# Editing a nanobody against a Bacillaceae Cache domain

The target was a Cache domain-containing protein from Bacillaceae, possibly just one domain of it. The site was a face of beta strands, bordered by a helix and several loops.

Target sequence: MDREHHQQLLNDFLQSNPEIEAVWSNHLDGTFVYSNPPAGLINAKARPWFIEASKGRTYVSDPYTSALTKRPCITISSPIYDHDRIVGVISVDLSMEMNE

Starting nanobody: QVQLVESGGGLVQAGGSLRLSCAASGFTGGPIVYWWYRQAPGKEREWVAAINEEDDTPWYADSVKGRFTISRDNAKNTVYLQMNSLKPEDTAVYYCNVLMLSDGLRLRRYWGQGTQVTVSA

Co-folded model of the target and the binder:
């Protein structure tokens, strides 16, 4: 779970996908490896998206109003695997509307 | 590699129905969510419906709730959009899209080429 590796991959995805408003990743202890935009939250342990993804499930939220953009979005979180083992969580906020 | 091919578009009278298909192939990782988007002439592309790959939980834009149904055929890697009670304002090119996670951290989005739906008054 190398921060510089996560930064490179997650920023590349964000820049290539204008519908993605945010990307971030977490260690299994809930601390952040990387987030763009920077996370206001210090630890994600109690968040539903973290809890479900750390169990090996894909989490998809109901649509909600993004605090960042004021537009409808959903949060999607998935486990990060190293071989057969979950080592972290990767997440995105996806806008339900296309922007420039 | 990964390909998404939409089909089932066409010309239909208002009040009619169409079923769109999105055939997916070439997956190297795990799909997470499938979407249908649409884009009418001179308008921004907008979200229509989404489905969670894991448990088939669907979501719909307010403009299509009660008229459209998204579904999947897991055996064929195909996503459907059943469109009923069609209105002229549903006229658009419809695109399917998938968000995938592969090889640890590789998030990828793939888009189809689109299928035209035209609803005449």
């Amino acid at each position: 779970m190398d921060r510089e590796h996560h930064q490179q991959l997650l920023n590349d995805f964000l820049q290539s996908n204008p519908e993605i408003e945010a990307v971030w990743s977490n260690h299994l202890d809930g601390t952040f490896v990387y987030s763009n935009p920077p996370a206001g939250l210090i630890n994600a342990k109690a968040r539903p998206w973290f809890i479900e993804a750390s169990k090996g499930r894909t989490y998809v939220s109901d649509p909600y109003t993004s605090a960042l953009t004021k537009r409808p979005c959903i949060t999607i979180s998935s486990p990060i695997y190293d071989h057969d083992r979950i080592v972290g969580v990767i997440s995105v906020d996806l806008s339900m509307e296309m922007n420039e | 590699q990964v390909q998404l091919v939409e089909s089932g578009g066409g010309l239909v009278q208002a009040g009619g129905s169409l079923r769109l298909s999105c055939a997916a192939s070439g997956f190297t990782g795990g799909p997470i969510v499938y979407w249908w988007y649409r884009q009418a002439p001179g308008k921004e592309r907008e979200w229509v419906a989404a489905i969670n790959e894991e448990d088939d939980t669907p979501w719909y834009a307010d403009s299509v709730k009660g008229r459209f149904t998204i579904s999947r055929d897991n055996a064929k890697n195909t996503v459907y959009l059943q469109m009923n009670s069609l209105k002229p304002e549903d006229t658009a090119v419809y695109y399917c899209n998938v968000l995938m996670l592969s090889d640890g951290l590789r998030l990828r989005r793939y888009w189809g080429q689109g299928t035209q739906v035209t609803v005449s008054a």

Numbering runs sequentially along each chain, with no antibody scheme. Every structure was computed, and every effect rests on a model's assessment of the interface rather than a measurement. Each step edited the best design so far, called the reference, and was compared with it.

## The middle of CDR3

The first step put isoleucine in place of the binder's Ser102, which had no steady contact with the target. Predicted affinity was higher than for the starting design, and this variant became the reference. Ile102 made no steady contact either, but the binder's Gly104 gained a backbone-to-backbone hydrogen bond with target Tyr81. The branched side chain may have favored a loop shape that allowed this pairing.

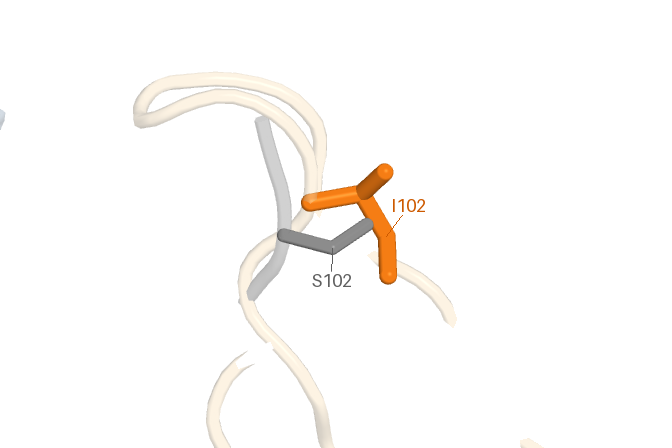
Isoleucine in place of Ser102, with the old side chain gray and the new one orange; target residues, blue in these close-ups, are too distant to appear here. Here and below, any dashes link polar atoms that lie close in one sampled model; the text counts only contacts that most of the models share.

Next came glutamine in place of Leu105 and tyrosine in place of Leu107. Leu105 had rested against the target's His6, Leu9 and Ile80, and Leu107 against its Phe13 and Ile90. Predicted affinity went up, and both edits were kept. Gln105 only grazed the target, while Tyr107 packed against Phe13, Ser78, Ile90, Ser91 and Val92, hydrogen bonding to Ser78 and to the backbone of Ile76, Ser78 and Ile90. A ring tipped with a hydroxyl plausibly suited this hydrophobic patch with polar groups within reach, though the step did not separate the edits.

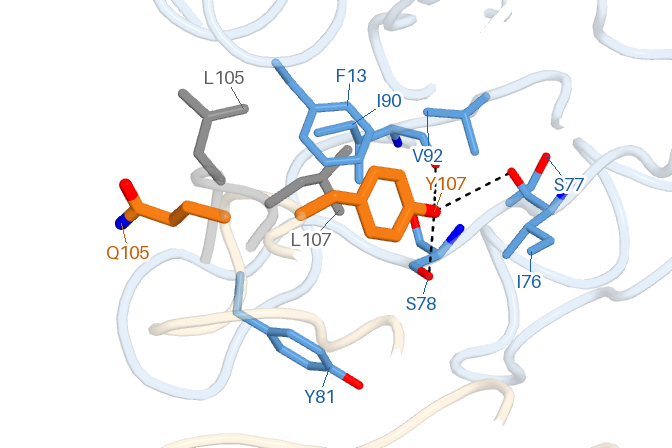
Tyrosine in place of Leu107 and glutamine in place of Leu105, with target residues including Phe13, Ser78, Tyr81 and Ile90.

Glycine then went in place of Arg106, which had brushed target Leu9 and Ile90. The variant was predicted to bind far worse. Gly106 had no steady contact, and the binder's Gly104 lost its bond to Tyr81. The extra backbone freedom of glycine may have loosened the loop.

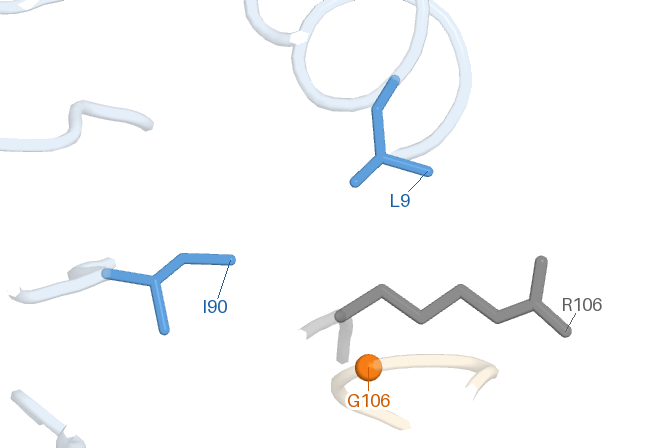
Glycine in place of Arg106, with target Leu9 and Ile90.

The following step tried aspartate in place of Gln105, which lightly touched target Ile80, Tyr81 and Ile90. Under this edit, predicted affinity hardly moved, so glutamine stayed. Asp105 hydrogen bonded to target His5, while the binder's Trp35 and Leu101 lost some packing. The position seemed to tolerate either polar residue.

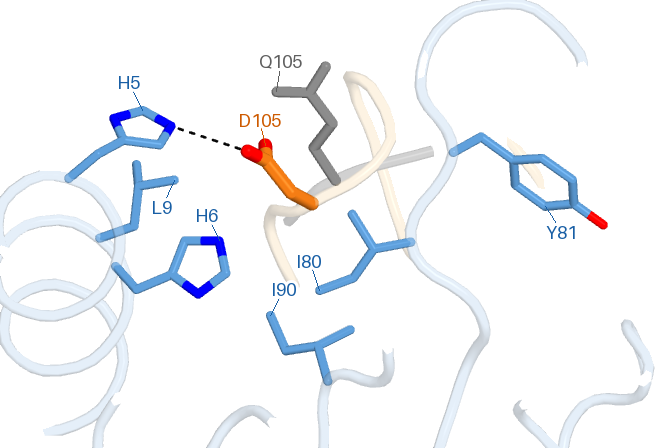
Aspartate in place of Gln105, with target residues including His5, Ile80 and Tyr81.

## CDR2 and the target's loops

Arginine in place of Asn52 came together with methionine in place of Trp59. Asn52 had skimmed target Val60, and Trp59 had lain against Val60 and Pro63. Modelled affinity was far lower than the reference's. Arg52 formed a salt bridge with target Asp62 and bonded to the Val60 backbone, while Met59 met Asp62 and Pro63. However, the binder shifted, and CDR3 lost its bonds to the Tyr81 and Ile76 backbones. The local gains apparently came at the expense of the wider fit.

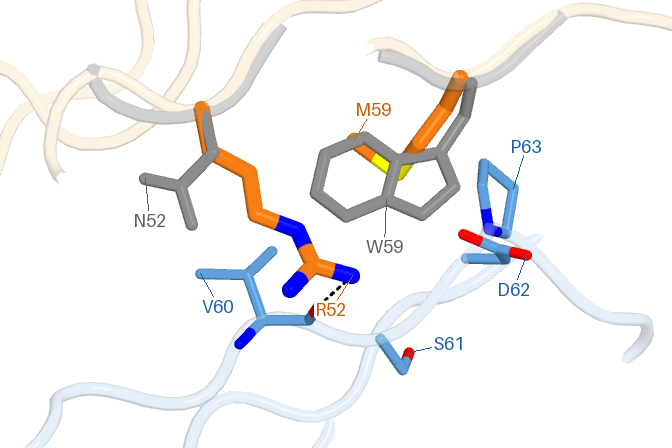
Arginine in place of Asn52 and methionine in place of Trp59 near target Val60, Asp62 and Pro63, with the old binder laid onto the new pose.

## CDR1 and CDR3 across the strands and helix

Another step combined methionine in place of Ile32, which contacted target Thr58, with histidine in place of Tyr107, which occupied the patch between target Phe13 and Ser78. Predicted affinity went down sharply. The model could not place this variant confidently, leaving no contacts to interpret. Histidine's shorter reach may have mattered, but so may the CDR1 edit.

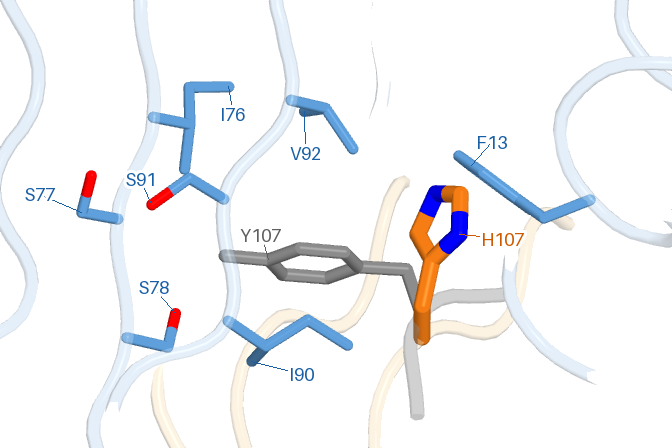
Histidine in place of Tyr107, laid onto the earlier pose, with target residues including Phe13, Ser78 and Ile90.

Threonine in place of Tyr107 was then paired with glutamine in place of Arg109. The arginine had lain against target Phe13 and Asn17 and formed a salt bridge with Glu19. This variant was expected to bind far worse, and no reliable pose emerged. Losing the ring, the charge or both could have been responsible.

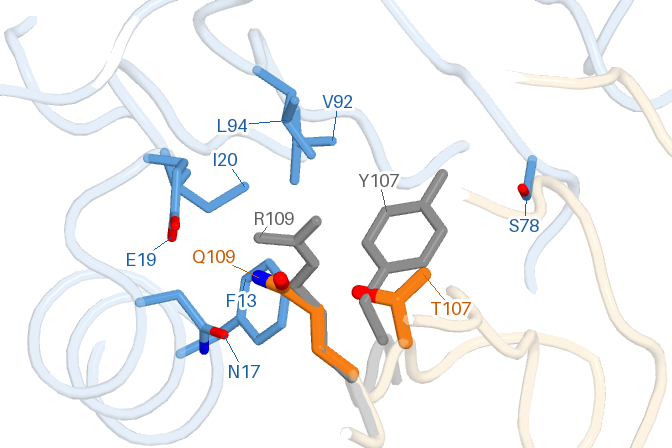
Threonine in place of Tyr107 and glutamine in place of Arg109, laid onto the earlier pose, with target residues including Phe13, Glu19 and Ser78.

Isoleucine in place of Tyr107 changed only the residue bonded to target Ser78 and the nearby backbone. Under this edit, computed affinity moved steeply downward, and the pose was uncertain. Isoleucine offers neither a ring nor a hydroxyl, which suggested that hydrophobicity alone was not enough here.

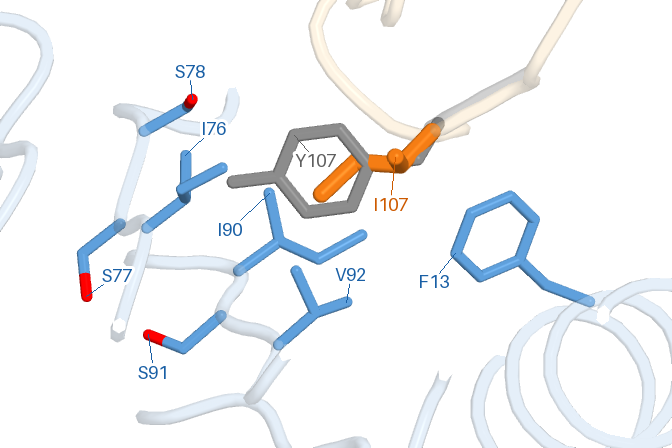
Isoleucine in place of Tyr107, laid onto the earlier pose, with target residues including Phe13, Ile76 and Ser78.

Next were valine in place of Leu101, which packed against target Ser78, and alanine in place of Arg106, with its light touch on target Leu9 and Ile90. Predicted affinity was lower than the reference's. Neither smaller residue kept a steady contact, and the bonds to the Tyr81 and Ile76 backbones disappeared. New framework contacts with target Met96 and Met98 apparently did not compensate for a less well supported CDR3.

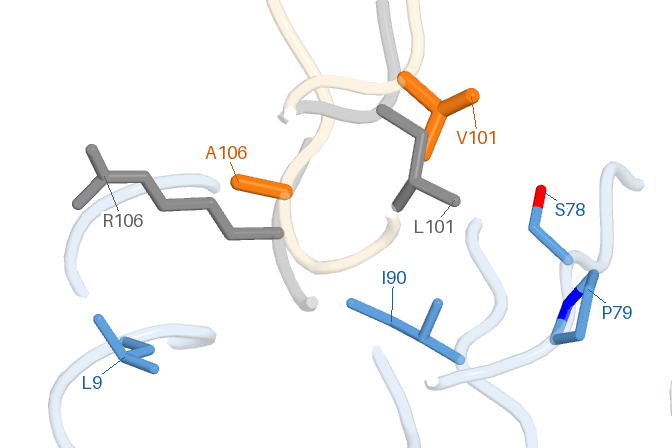
Valine in place of Leu101 and alanine in place of Arg106, with target Leu9, Ser78, Pro79 and Ile90.

Arginine in place of Gly104, the backbone partner of target Tyr81, was tested with tryptophan in place of Arg109, the salt bridge partner of target Glu19. Predicted affinity fell a long way. Arg104 lay against Tyr81 and bonded to the target's His83 backbone, while Trp109 merely packed against Glu19. Both original polar links were gone, and either loss could have contributed.

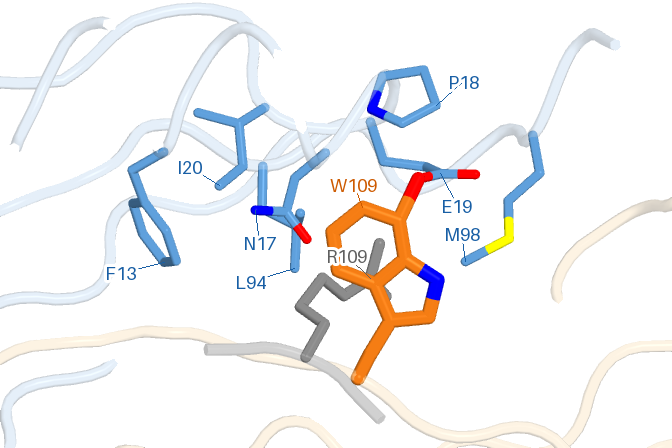
Tryptophan in place of Arg109, with target residues including Phe13, Asn17 and Glu19.

Proline then went in place of Tyr107, the binder's link to target Phe13, Ser78 and Ile90. The model expected much worse binding and found no convincing pose. Proline probably could not fill the patch, and it also restricts the backbone.

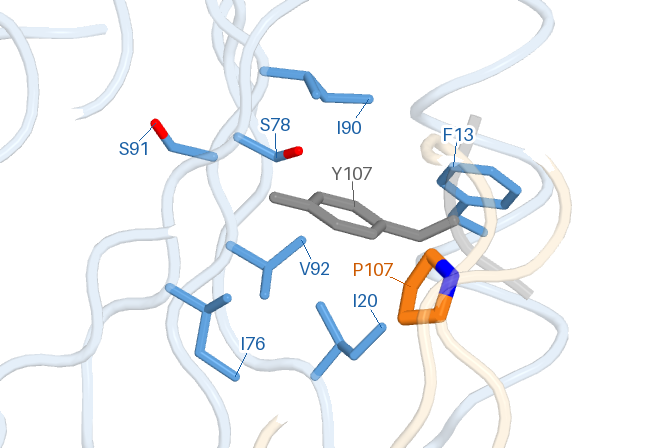
Proline in place of Tyr107, with target residues including Phe13, Ser78 and Val92.

In CDR1, tyrosine went in place of Val33, which sat against target Val60. Under this edit, predicted affinity dropped heavily. With no trustworthy pose the cause remained unclear, though there may have been too little room for the ring.

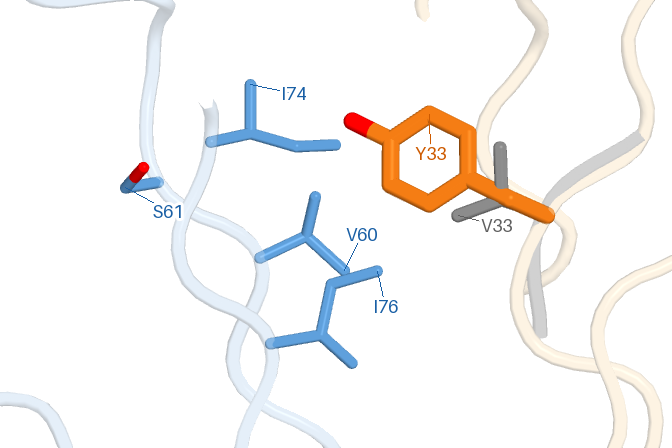
Tyrosine in place of Val33, laid onto the earlier pose, with target Val60, Ser61, Ile74 and Ile76.

The same loop then received aspartate in place of Gly30, which had no steady target contact. Modelled affinity was higher, making this variant the reference. Asp30 also stayed clear of the target, although the binder's Gln105 gained a hydrogen bond to the Tyr81 backbone. The contacts did not explain how an edit in CDR1 produced this result.

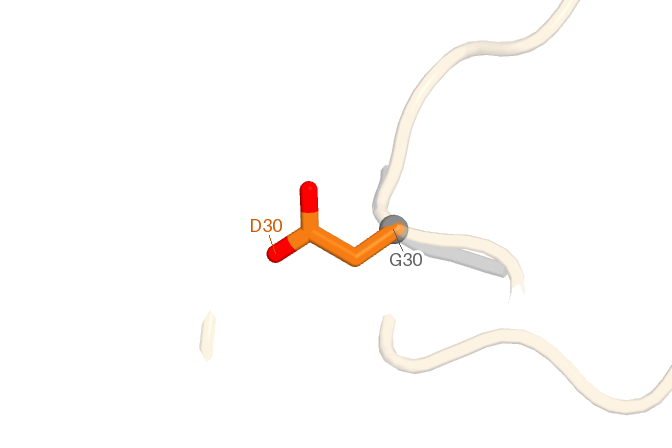
Aspartate in place of Gly30, with no target residue close enough to be drawn.

## CDR3 along the target's strands

Proline in place of Gly104 altered the residue paired with the backbone of target Tyr81. Predicted affinity went far down. Pro104 only brushed target Pro79, Ile80 and Tyr81, and both it and Gln105 were left without a bond to Tyr81. Proline lacks an amide hydrogen and cannot adopt many of glycine's backbone angles, either of which could have disrupted the pairing.

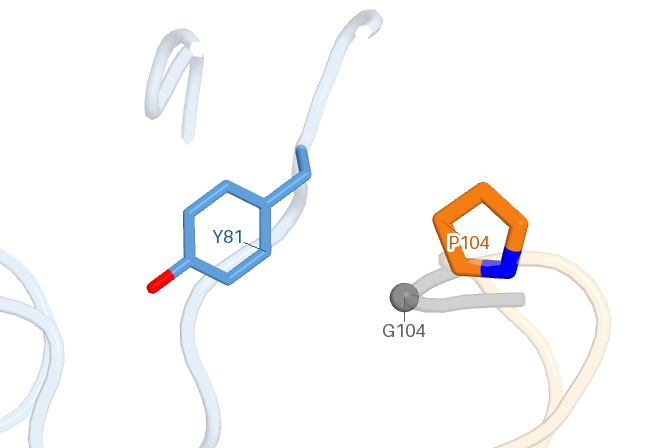
Proline in place of Gly104, with target Tyr81.

The next step combined proline in place of Gly104 with leucine in place of Tyr107, changing the partners of target Tyr81 and Ser78 together. The variant was predicted to bind much worse. The binder shifted, Pro104 had no steady contact, and Leu107 touched only Phe13. CDR3 seemed to have lost its hold on the strands.

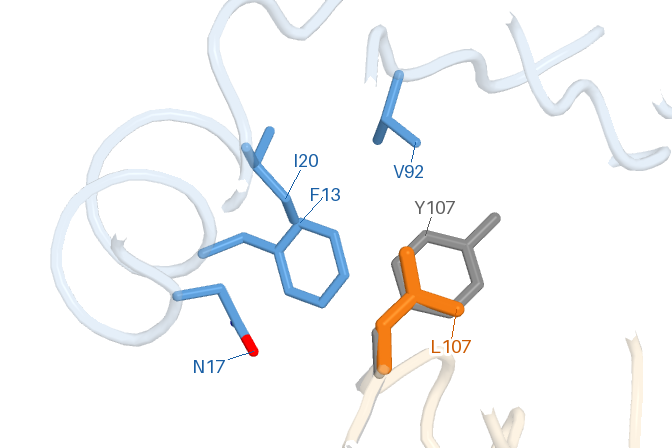
Leucine in place of Tyr107 near target Phe13, Asn17, Ile20 and Val92, with the old binder laid onto the new pose.

Leucine in place of Tyr107 was also tried alone, restoring the starting residue where tyrosine spanned target Phe13, Ile76, Ser78 and Ile90 through Val92. Under this edit, computed affinity moved far downward. Leu107 packed against Phe13 and Ile90 but made none of tyrosine's hydrogen bonds. This isolated tyrosine's contribution and suggested that it had driven the earlier gain alongside Gln105.

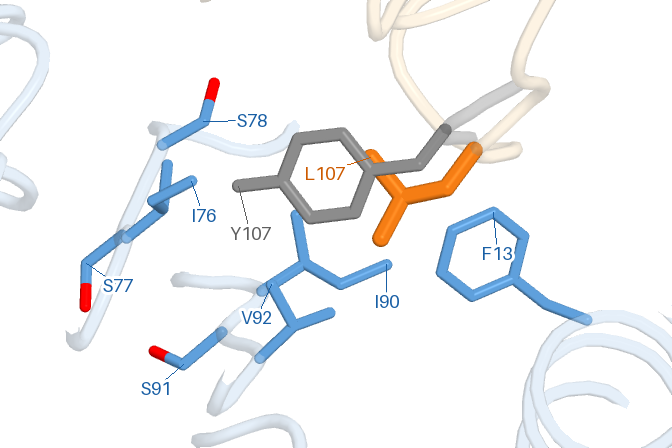
Leucine in place of Tyr107, with target residues including Phe13, Ser78 and Ile90.

Proline in place of Gly104 was next joined by glycine in place of Arg106, which now packed against target Leu9. Predicted affinity was far below the reference's, and the model did not settle on a pose. Each edit had separately broken the pairing with target Tyr81, so the same may have happened here.

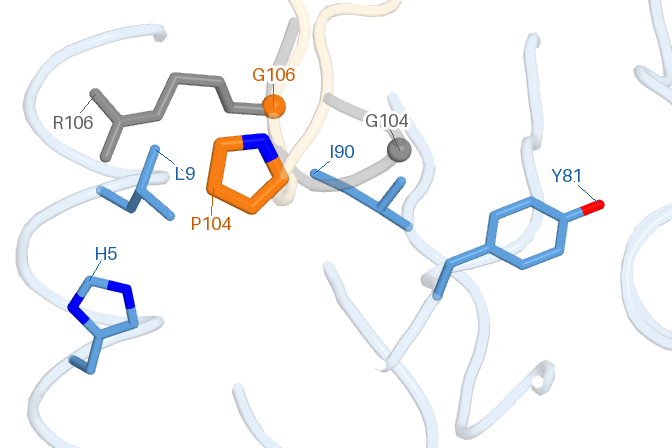
Proline in place of Gly104 and glycine in place of Arg106, laid onto the earlier pose, with target His5, Leu9, Tyr81 and Ile90.

Phenylalanine then went in place of Leu101, whose packing partner was target Ser78. Predicted affinity went up, and the edit joined the reference. Phe101 kept Ser78 and also reached Pro79 and Ile90. The broader ring probably covered nonpolar surface that leucine had left open.

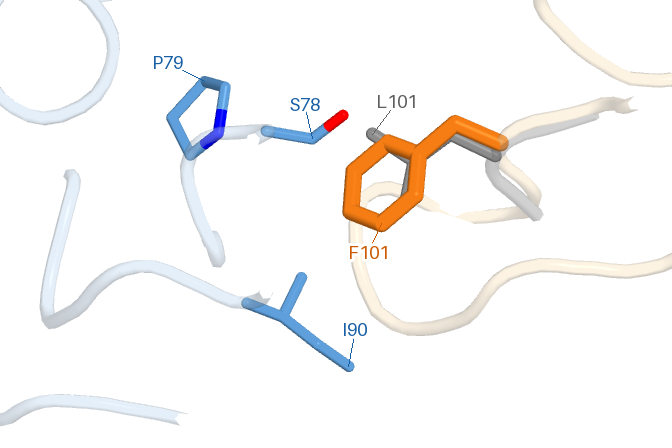
Phenylalanine in place of Leu101, with target Ser78, Pro79 and Ile90.

## The CDR2 edge

Serine went in place of Asn52, which had only slight contact with target Val60. The variant was predicted to bind worse and was dropped. Ser52 had no steady contact, and the binder's Trp35 lost its packing against target Met96. These small changes did not clearly explain the decline.

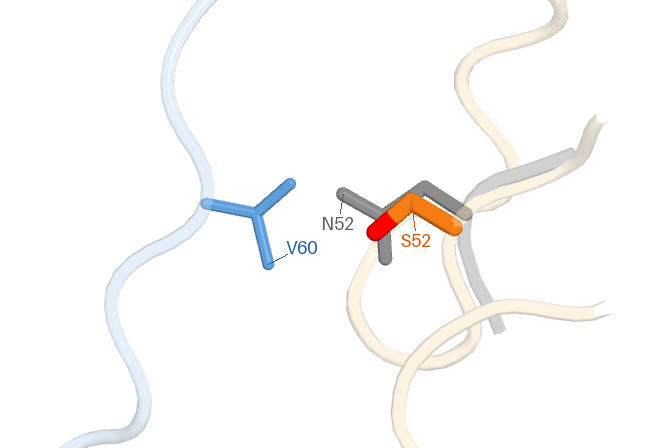
Serine in place of Asn52, with target Val60.

## The whole interface

The best design carried Asp30, Phe101, Ile102, Gln105 and Tyr107. It was predicted to bind far better than the starting nanobody, with a confidently modelled interface.

Final sequence: QVQLVESGGGLVQAGGSLRLSCAASGFTGDPIVYWWYRQAPGKEREWVAAINEEDDTPWYADSVKGRFTISRDNAKNTVYLQMNSLKPEDTAVYYCNVLMFIDGQRYRRYWGQGTQVTVSA

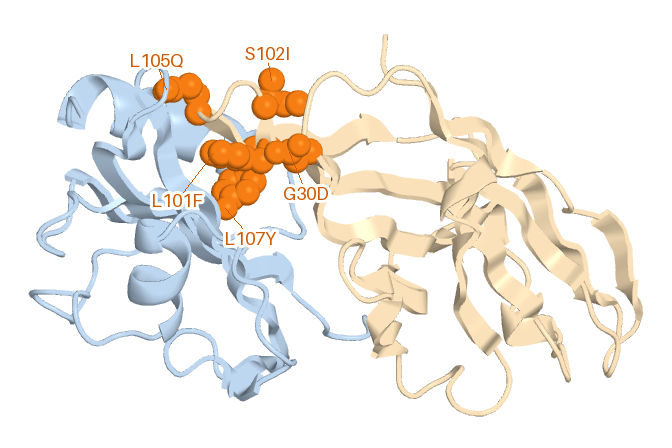
The final complex, with the target pale blue, the binder pale orange and the side chains that differ from the start as orange spheres.

Most clearly, the predictions favored tyrosine at binder position 107, packed among the target's Phe13, Ile76, Ile90 and Val92 and hydrogen bonded around Ser78. They also favored an aromatic ring at 101 over target Pro79, glycine at 104 to pair with Tyr81, and arginine at 106 beside Leu9. Position 105 accepted glutamine or aspartate. Arg109 supplied a positive charge for target Glu19, though it was never changed alone. Ile102 and Asp30 helped without steady contacts of their own.

Outside CDR3, the binder's Ile32, Trp35, Trp47 and Trp59 provided hydrophobic packing against target residues including Ile76, Leu94, Met96 and Pro63, while its Arg45 also paired with Glu19. The predictions argued against aliphatic residues or proline at binder position 107, proline at 104, glycine at 106, tyrosine at 33 and serine at 52, and against new contacts that cost CDR3 its hydrogen bonds to the target's strands.